# Mutating an antibody Fv against a PadR transcription regulator

The target is a transcription regulator PadR N-terminal domain-containing protein from Actinomycetota.

Target sequence: MRKTHSLVQVAAALMEQPTARQWGYDLSQRAGVRSGVLYPTLARMLDEGWLTDGWEDSAAVRGKKRPPRRYYELTEKGCAELGAVLEAARRDARFTGMIGRFA

Starting antibody, numbered sequentially along each chain: VH: EVQLLESGGGLVQPGGSLRLSCAASGFIFRNYAMSWVRQAPGKGLEWVSSIFGGGGFTYYADSVKGRFTISRDNSKNTLYLQMNSLRAEDTAVYYCARIKFGKVATEAEFDVWGQGTTVTVSS VL: QAVLTQPASLSASPGASASLTCTLRSGISVSDYNVYWYQQKPGSPPQYLLRYFSDSNKQQGSGVPSRFSGSKDASANAGILLISGLQSEDEADYYCMIVHGNDKVFGGGTKLTVL

All structures and binding effects here are computed predictions, and none has been tested by experiment.

## Serine in place of heavy-chain Phe57

True or false: serine in place of heavy-chain Phe57 makes the antibody a weaker binder? True, predicted binding is far weaker. This CDR-H2 ring rests against target Met15, Gly83 and Leu86, and with serine the antibody has no reliable modelled position on the target. A small polar side chain probably cannot cover that nonpolar patch. The starting design remains the current lead.

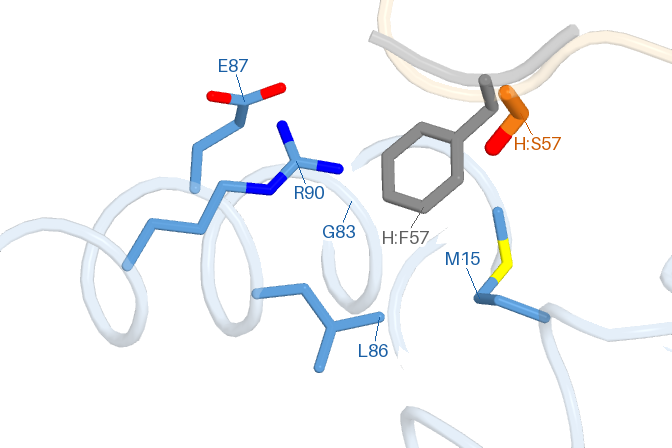
Serine (orange) in place of heavy-chain Phe57 (gray), overlaid on the earlier pose, with target residues including Met15, Gly83 and Leu86 in blue. In every panel, a dashed line is a polar contact in that particular model; the discussion ignores those that don't recur across predictions.

## Glutamate in place of heavy-chain Thr106

Would glutamate in place of heavy-chain Thr106 tighten or loosen the grip? Loosen it greatly, the prediction says. In CDR-H3, threonine touches target Thr19 and Ala20 and hydrogen-bonds to target Glu73. The mutant cannot be placed with confidence, so repulsion between the two glutamates is only a plausible explanation. The mutation is dropped.

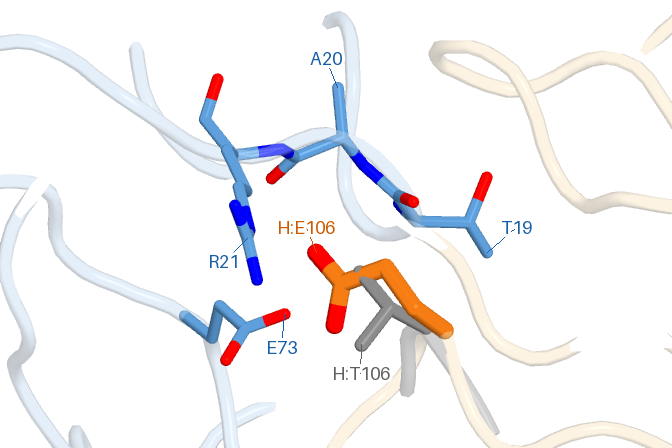
Glutamate in place of heavy-chain Thr106, overlaid on the earlier pose beside target Thr19, Ala20, Arg21 and Glu73.

## Leucine in place of heavy-chain Ala108

True or false: leucine in place of heavy-chain Ala108 strengthens binding? True, modelled binding improves. This CDR-H3 alanine makes no consistent contact, whereas leucine reaches target Thr19. Heavy-chain Ala105 also settles against target Leu74. The longer side chain likely buries surface that alanine cannot reach, and this mutant becomes the current lead.

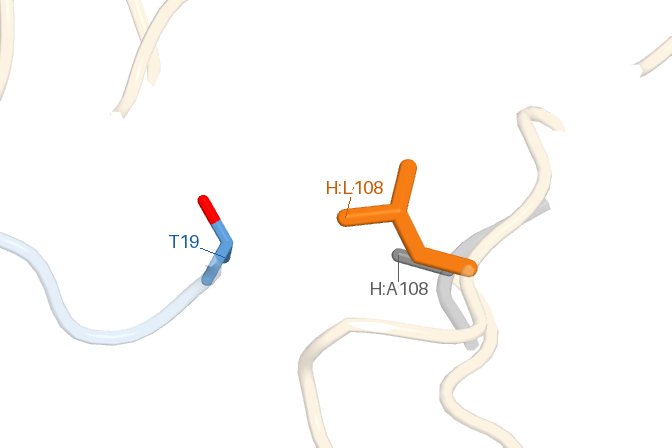
Leucine in place of heavy-chain Ala108, with target Thr19.

## Glutamate in place of light-chain Phe53

Does glutamate in place of light-chain Phe53 make the antibody bind better? No, predicted binding stays about the same. The CDR-L2 ring lies against target Arg21, while glutamate only grazes it and forms no salt bridge despite the opposite charge. Elsewhere, light-chain Ser31 gains contact with target Asp57, and heavy-chain Ala105 loses its packing against target Leu74. These changes may cancel, and the current lead stays.

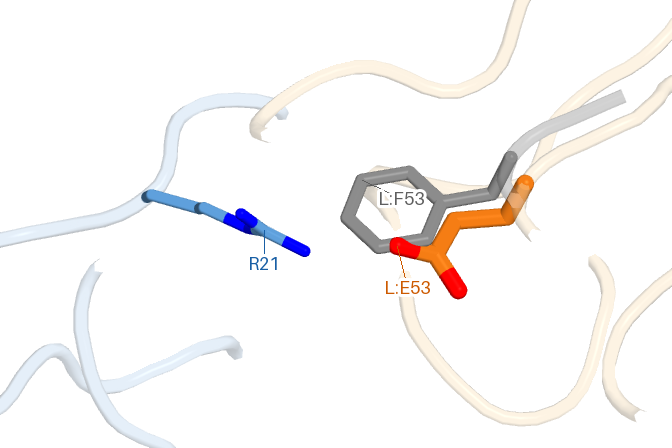
Glutamate in place of light-chain Phe53, with target Arg21.

## Phenylalanine in place of heavy-chain Tyr59 and isoleucine in place of heavy-chain Val104

True or false: phenylalanine in place of heavy-chain Tyr59, with isoleucine in place of heavy-chain Val104, weakens binding? True, computed binding falls. In CDR-H2, phenylalanine keeps tyrosine's contact with target Pro18 but lacks the hydroxyl that bonds to the backbone of target Met15. In CDR-H3, valine sits against target Thr52 and Glu73, while the bulkier isoleucine only skims these and their neighbors.

Heavy-chain Phe52 gains contact with target Met15, and heavy-chain Lys103 gains a backbone hydrogen bond to target Glu76, apparently without compensating. Either mutation could be responsible, and neither is kept.

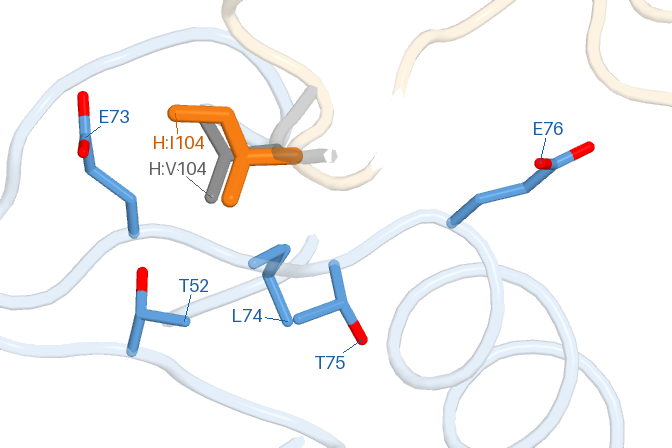
Isoleucine in place of heavy-chain Val104, with target Thr52 and Glu73 through Glu76.

## Leucine in place of heavy-chain Lys103

Would leucine in place of heavy-chain Lys103 tighten or loosen the grip? It is predicted to loosen it sharply. This CDR-H3 lysine only brushes target Thr75 and Glu76, yet the mutant yields no trustworthy pose. Such light contacts do not explain the loss, though longer-range attraction to the target's glutamate may matter. Lysine stays.

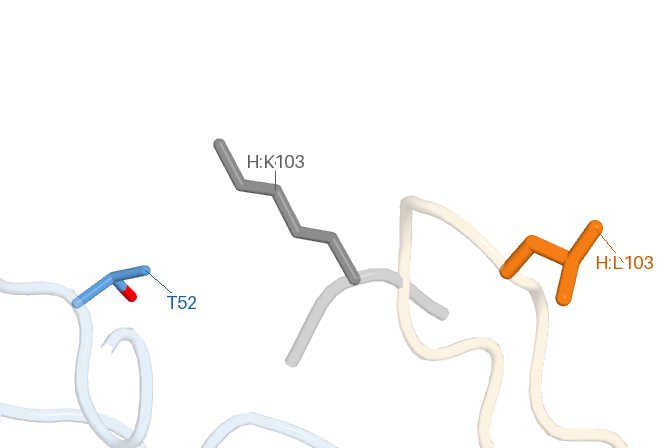
Leucine in place of heavy-chain Lys103, overlaid on the earlier pose, with target Thr52.

## Serine in place of heavy-chain Phe57, alongside heavy-chain Leu108

True or false: serine in place of heavy-chain Phe57 strengthens binding now that heavy-chain Leu108 is present? False, predicted binding is much weaker. Serine scarcely reaches target Met15 and Gly83 and loses the ring's contact with target Leu86. The antibody shifts, and light-chain Asp32 loses its salt bridge to target Arg21. The ring may therefore help position the whole antibody, and it is retained.

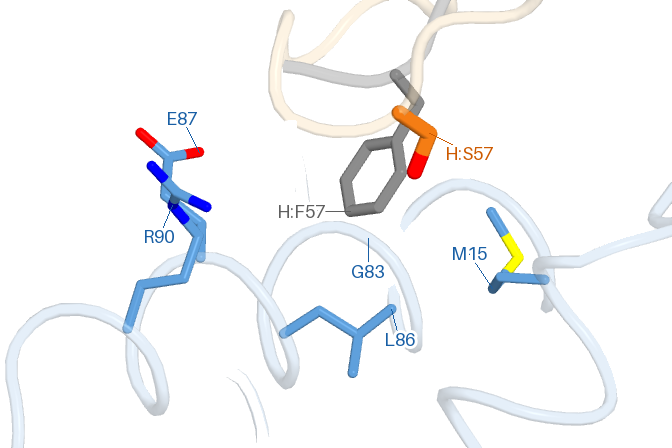
Serine in place of heavy-chain Phe57, with target Met15, Gly83, Leu86, Glu87 and Arg90.

## Aspartate in place of light-chain Phe53 and arginine in place of light-chain Gly101

Does aspartate in place of light-chain Phe53, with arginine in place of light-chain Gly101, improve binding? Yes, modelled binding goes up. Aspartate replaces the ring's packing against target Arg21 with a salt bridge, while light-chain Asp32 gives up its own bridge to that residue. In CDR-L3, glycine's backbone hydrogen bond to target Thr19 disappears, and arginine only lightly meets target Gln17 and Ala20.

Heavy-chain Tyr59, Phe101 and Val104 gain contacts with target Glu16, Thr19 and Leu74, respectively, though heavy-chain Ala105 loses its packing against that leucine. The new charge pairing may help, but neither mutation is tested alone. Both enter the current lead.

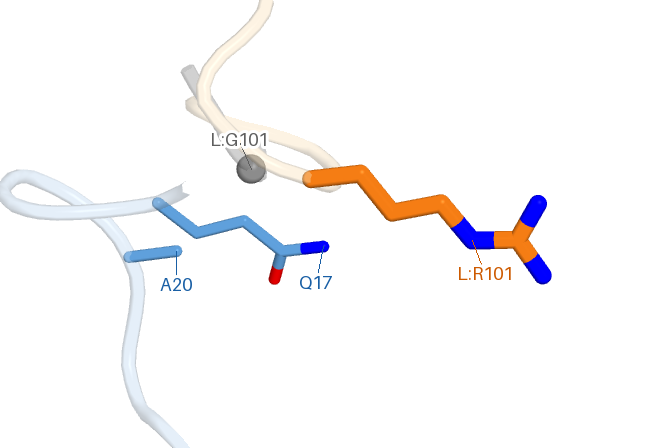
Arginine in place of light-chain Gly101, with target Gln17 and Ala20.

## Threonine in place of heavy-chain Phe57

True or false: threonine in place of heavy-chain Phe57 makes a weaker binder? True, expected binding declines. The ring now spans target Met15, Gly83, Leu86 and Glu87, and threonine makes only glancing contact with the first two. Like serine, it seems too small and polar for this helical surface. The current lead is unchanged.

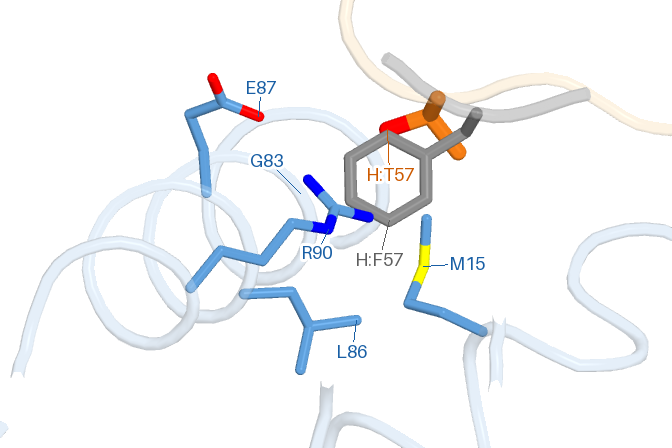
Threonine in place of heavy-chain Phe57, with target Met15, Gly83, Leu86 and Glu87.

## Leucine in place of heavy-chain Phe57 and proline in place of light-chain Asn34

Would leucine in place of heavy-chain Phe57, with proline in place of light-chain Asn34, tighten or loosen the grip? Loosen it, by prediction. Leucine keeps the ring's contacts with target Met15 and Gly83 but misses Leu86 and Glu87. In CDR-L1, asparagine and proline both just graze target Arg21. Leucine's shorter reach or proline's backbone constraint could explain the loss, and both mutations are discarded.

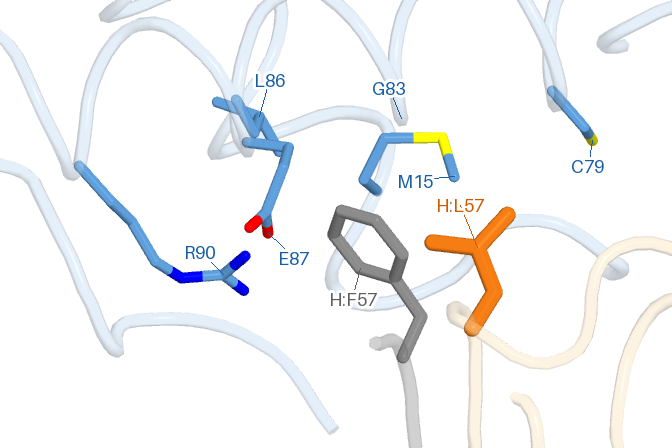
Leucine in place of heavy-chain Phe57, with target Met15, Cys79, Gly83, Leu86 and Glu87.

## Glutamate in place of heavy-chain Thr106, in the current lead

True or false: glutamate in place of heavy-chain Thr106 strengthens binding in the current lead? False, computed binding drops steeply. Glutamate still touches target Thr19 and Ala20, but loses threonine's contact with target Arg21 and its hydrogen bond to target Glu73. Two negative charges now sit close together, which supports repulsion as the cause. Threonine stays.

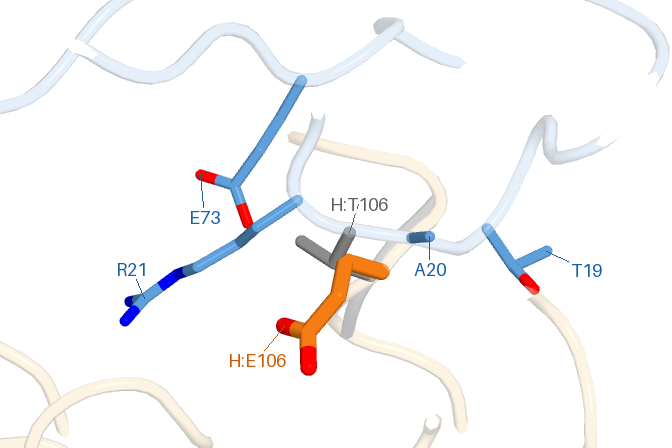
Glutamate in place of heavy-chain Thr106, with target Thr19, Ala20, Arg21 and Glu73.

## Serine in place of light-chain Asp32

Does serine in place of light-chain Asp32 make the antibody bind better? No, predicted binding barely moves. This CDR-L1 aspartate forms a salt bridge with target Arg69 and a backbone hydrogen bond with target Arg21, but lies near the like charge of target Glu56. Serine instead hydrogen-bonds to Glu56 and Arg69 and keeps the contact with target Trp23. Lost attraction and relieved repulsion may balance, and the mutation is not adopted.

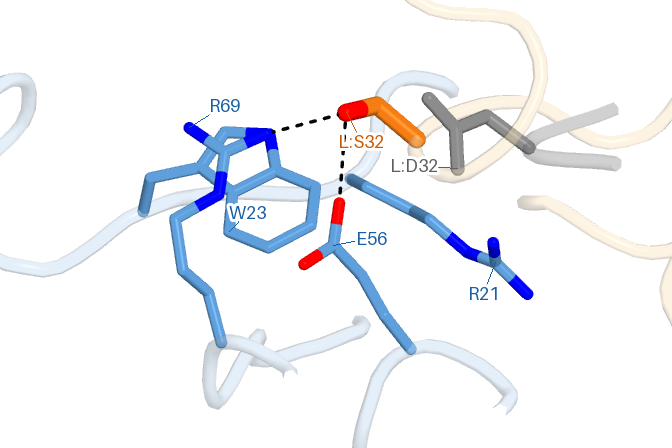
Serine in place of light-chain Asp32, with target Arg21, Trp23, Glu56 and Arg69.

## Histidine in place of light-chain Lys104

True or false: histidine in place of light-chain Lys104 weakens binding? True, modelled binding is weaker. The CDR-L3 lysine hydrogen-bonds to target Thr19, which histidine hardly reaches. The shorter, stiffer side chain probably cannot put a donor in the same spot, so lysine is kept.

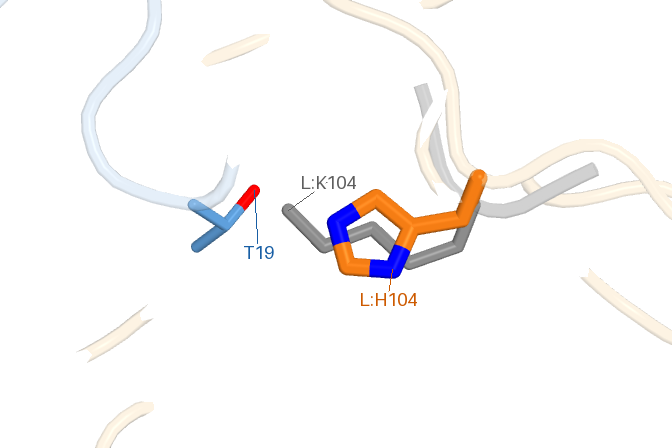
Histidine in place of light-chain Lys104, with target Thr19.

## Leucine in place of heavy-chain Ala105

Would leucine in place of heavy-chain Ala105 tighten or loosen the grip? It is predicted to tighten it. This CDR-H3 alanine touches target Thr19 and shares a backbone hydrogen bond with target Leu74. Leucine preserves both and adds packing against target Pro18, Leu74, Thr75, Glu76 and Cys79. Filling this space apparently outweighs the contacts that heavy-chain Thr106 loses with target Thr19 and Arg21. The mutant becomes the current lead.

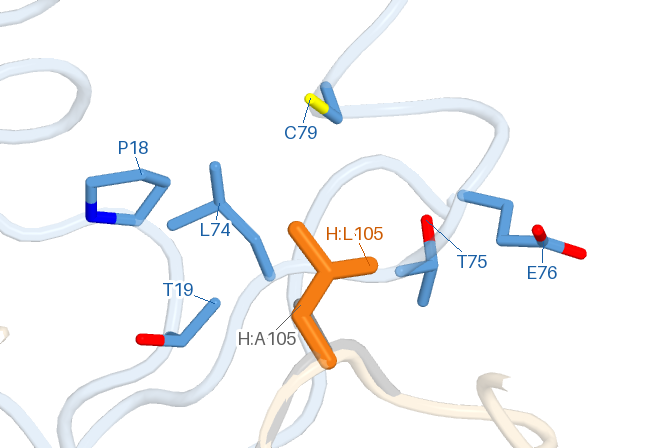
Leucine in place of heavy-chain Ala105, with target Pro18, Thr19, Leu74, Thr75, Glu76 and Cys79.

## The resulting design and what the target wants

The best design overall carries heavy-chain Leu105 and Leu108 with light-chain Asp53 and Arg101. Its interface is confidently modelled, and it is predicted to bind far better than the start.

Final sequence: VH: EVQLLESGGGLVQPGGSLRLSCAASGFIFRNYAMSWVRQAPGKGLEWVSSIFGGGGFTYYADSVKGRFTISRDNSKNTLYLQMNSLRAEDTAVYYCARIKFGKVLTELEFDVWGQGTTVTVSS VL: QAVLTQPASLSASPGASASLTCTLRSGISVSDYNVYWYQQKPGSPPQYLLRYDSDSNKQQGSGVPSRFSGSKDASANAGILLISGLQSEDEADYYCMIVHRNDKVFGGGTKLTVL

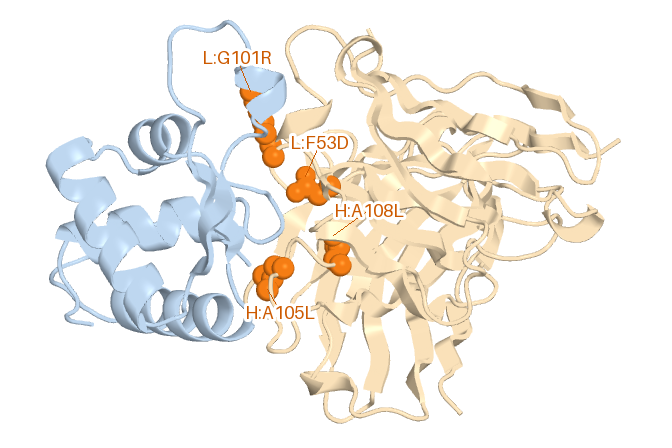
The final complex, with the target pale blue, the antibody pale orange and the changed side chains as orange spheres.

The predictions favor broad nonpolar coverage from the heavy chain: phenylalanine at 57 over target Met15, Gly83 and Leu86, leucine at 105 among target Pro18, Leu74 and Cys79, and leucine at 108 against target Thr19. They also favor hydrogen bonds from heavy-chain Thr106 to target Glu73 and from light-chain Lys104 to target Thr19.

Heavy-chain Tyr59 and Val104 are supported only as a pair, as are light-chain Arg101 and Asp53, the latter bridging to target Arg21. Light-chain position 32 accepts aspartate or serine. The clearest things to avoid, by these predictions, are all on the heavy chain: small polar residues at 57, a negative charge at 106, and leucine in place of Lys103.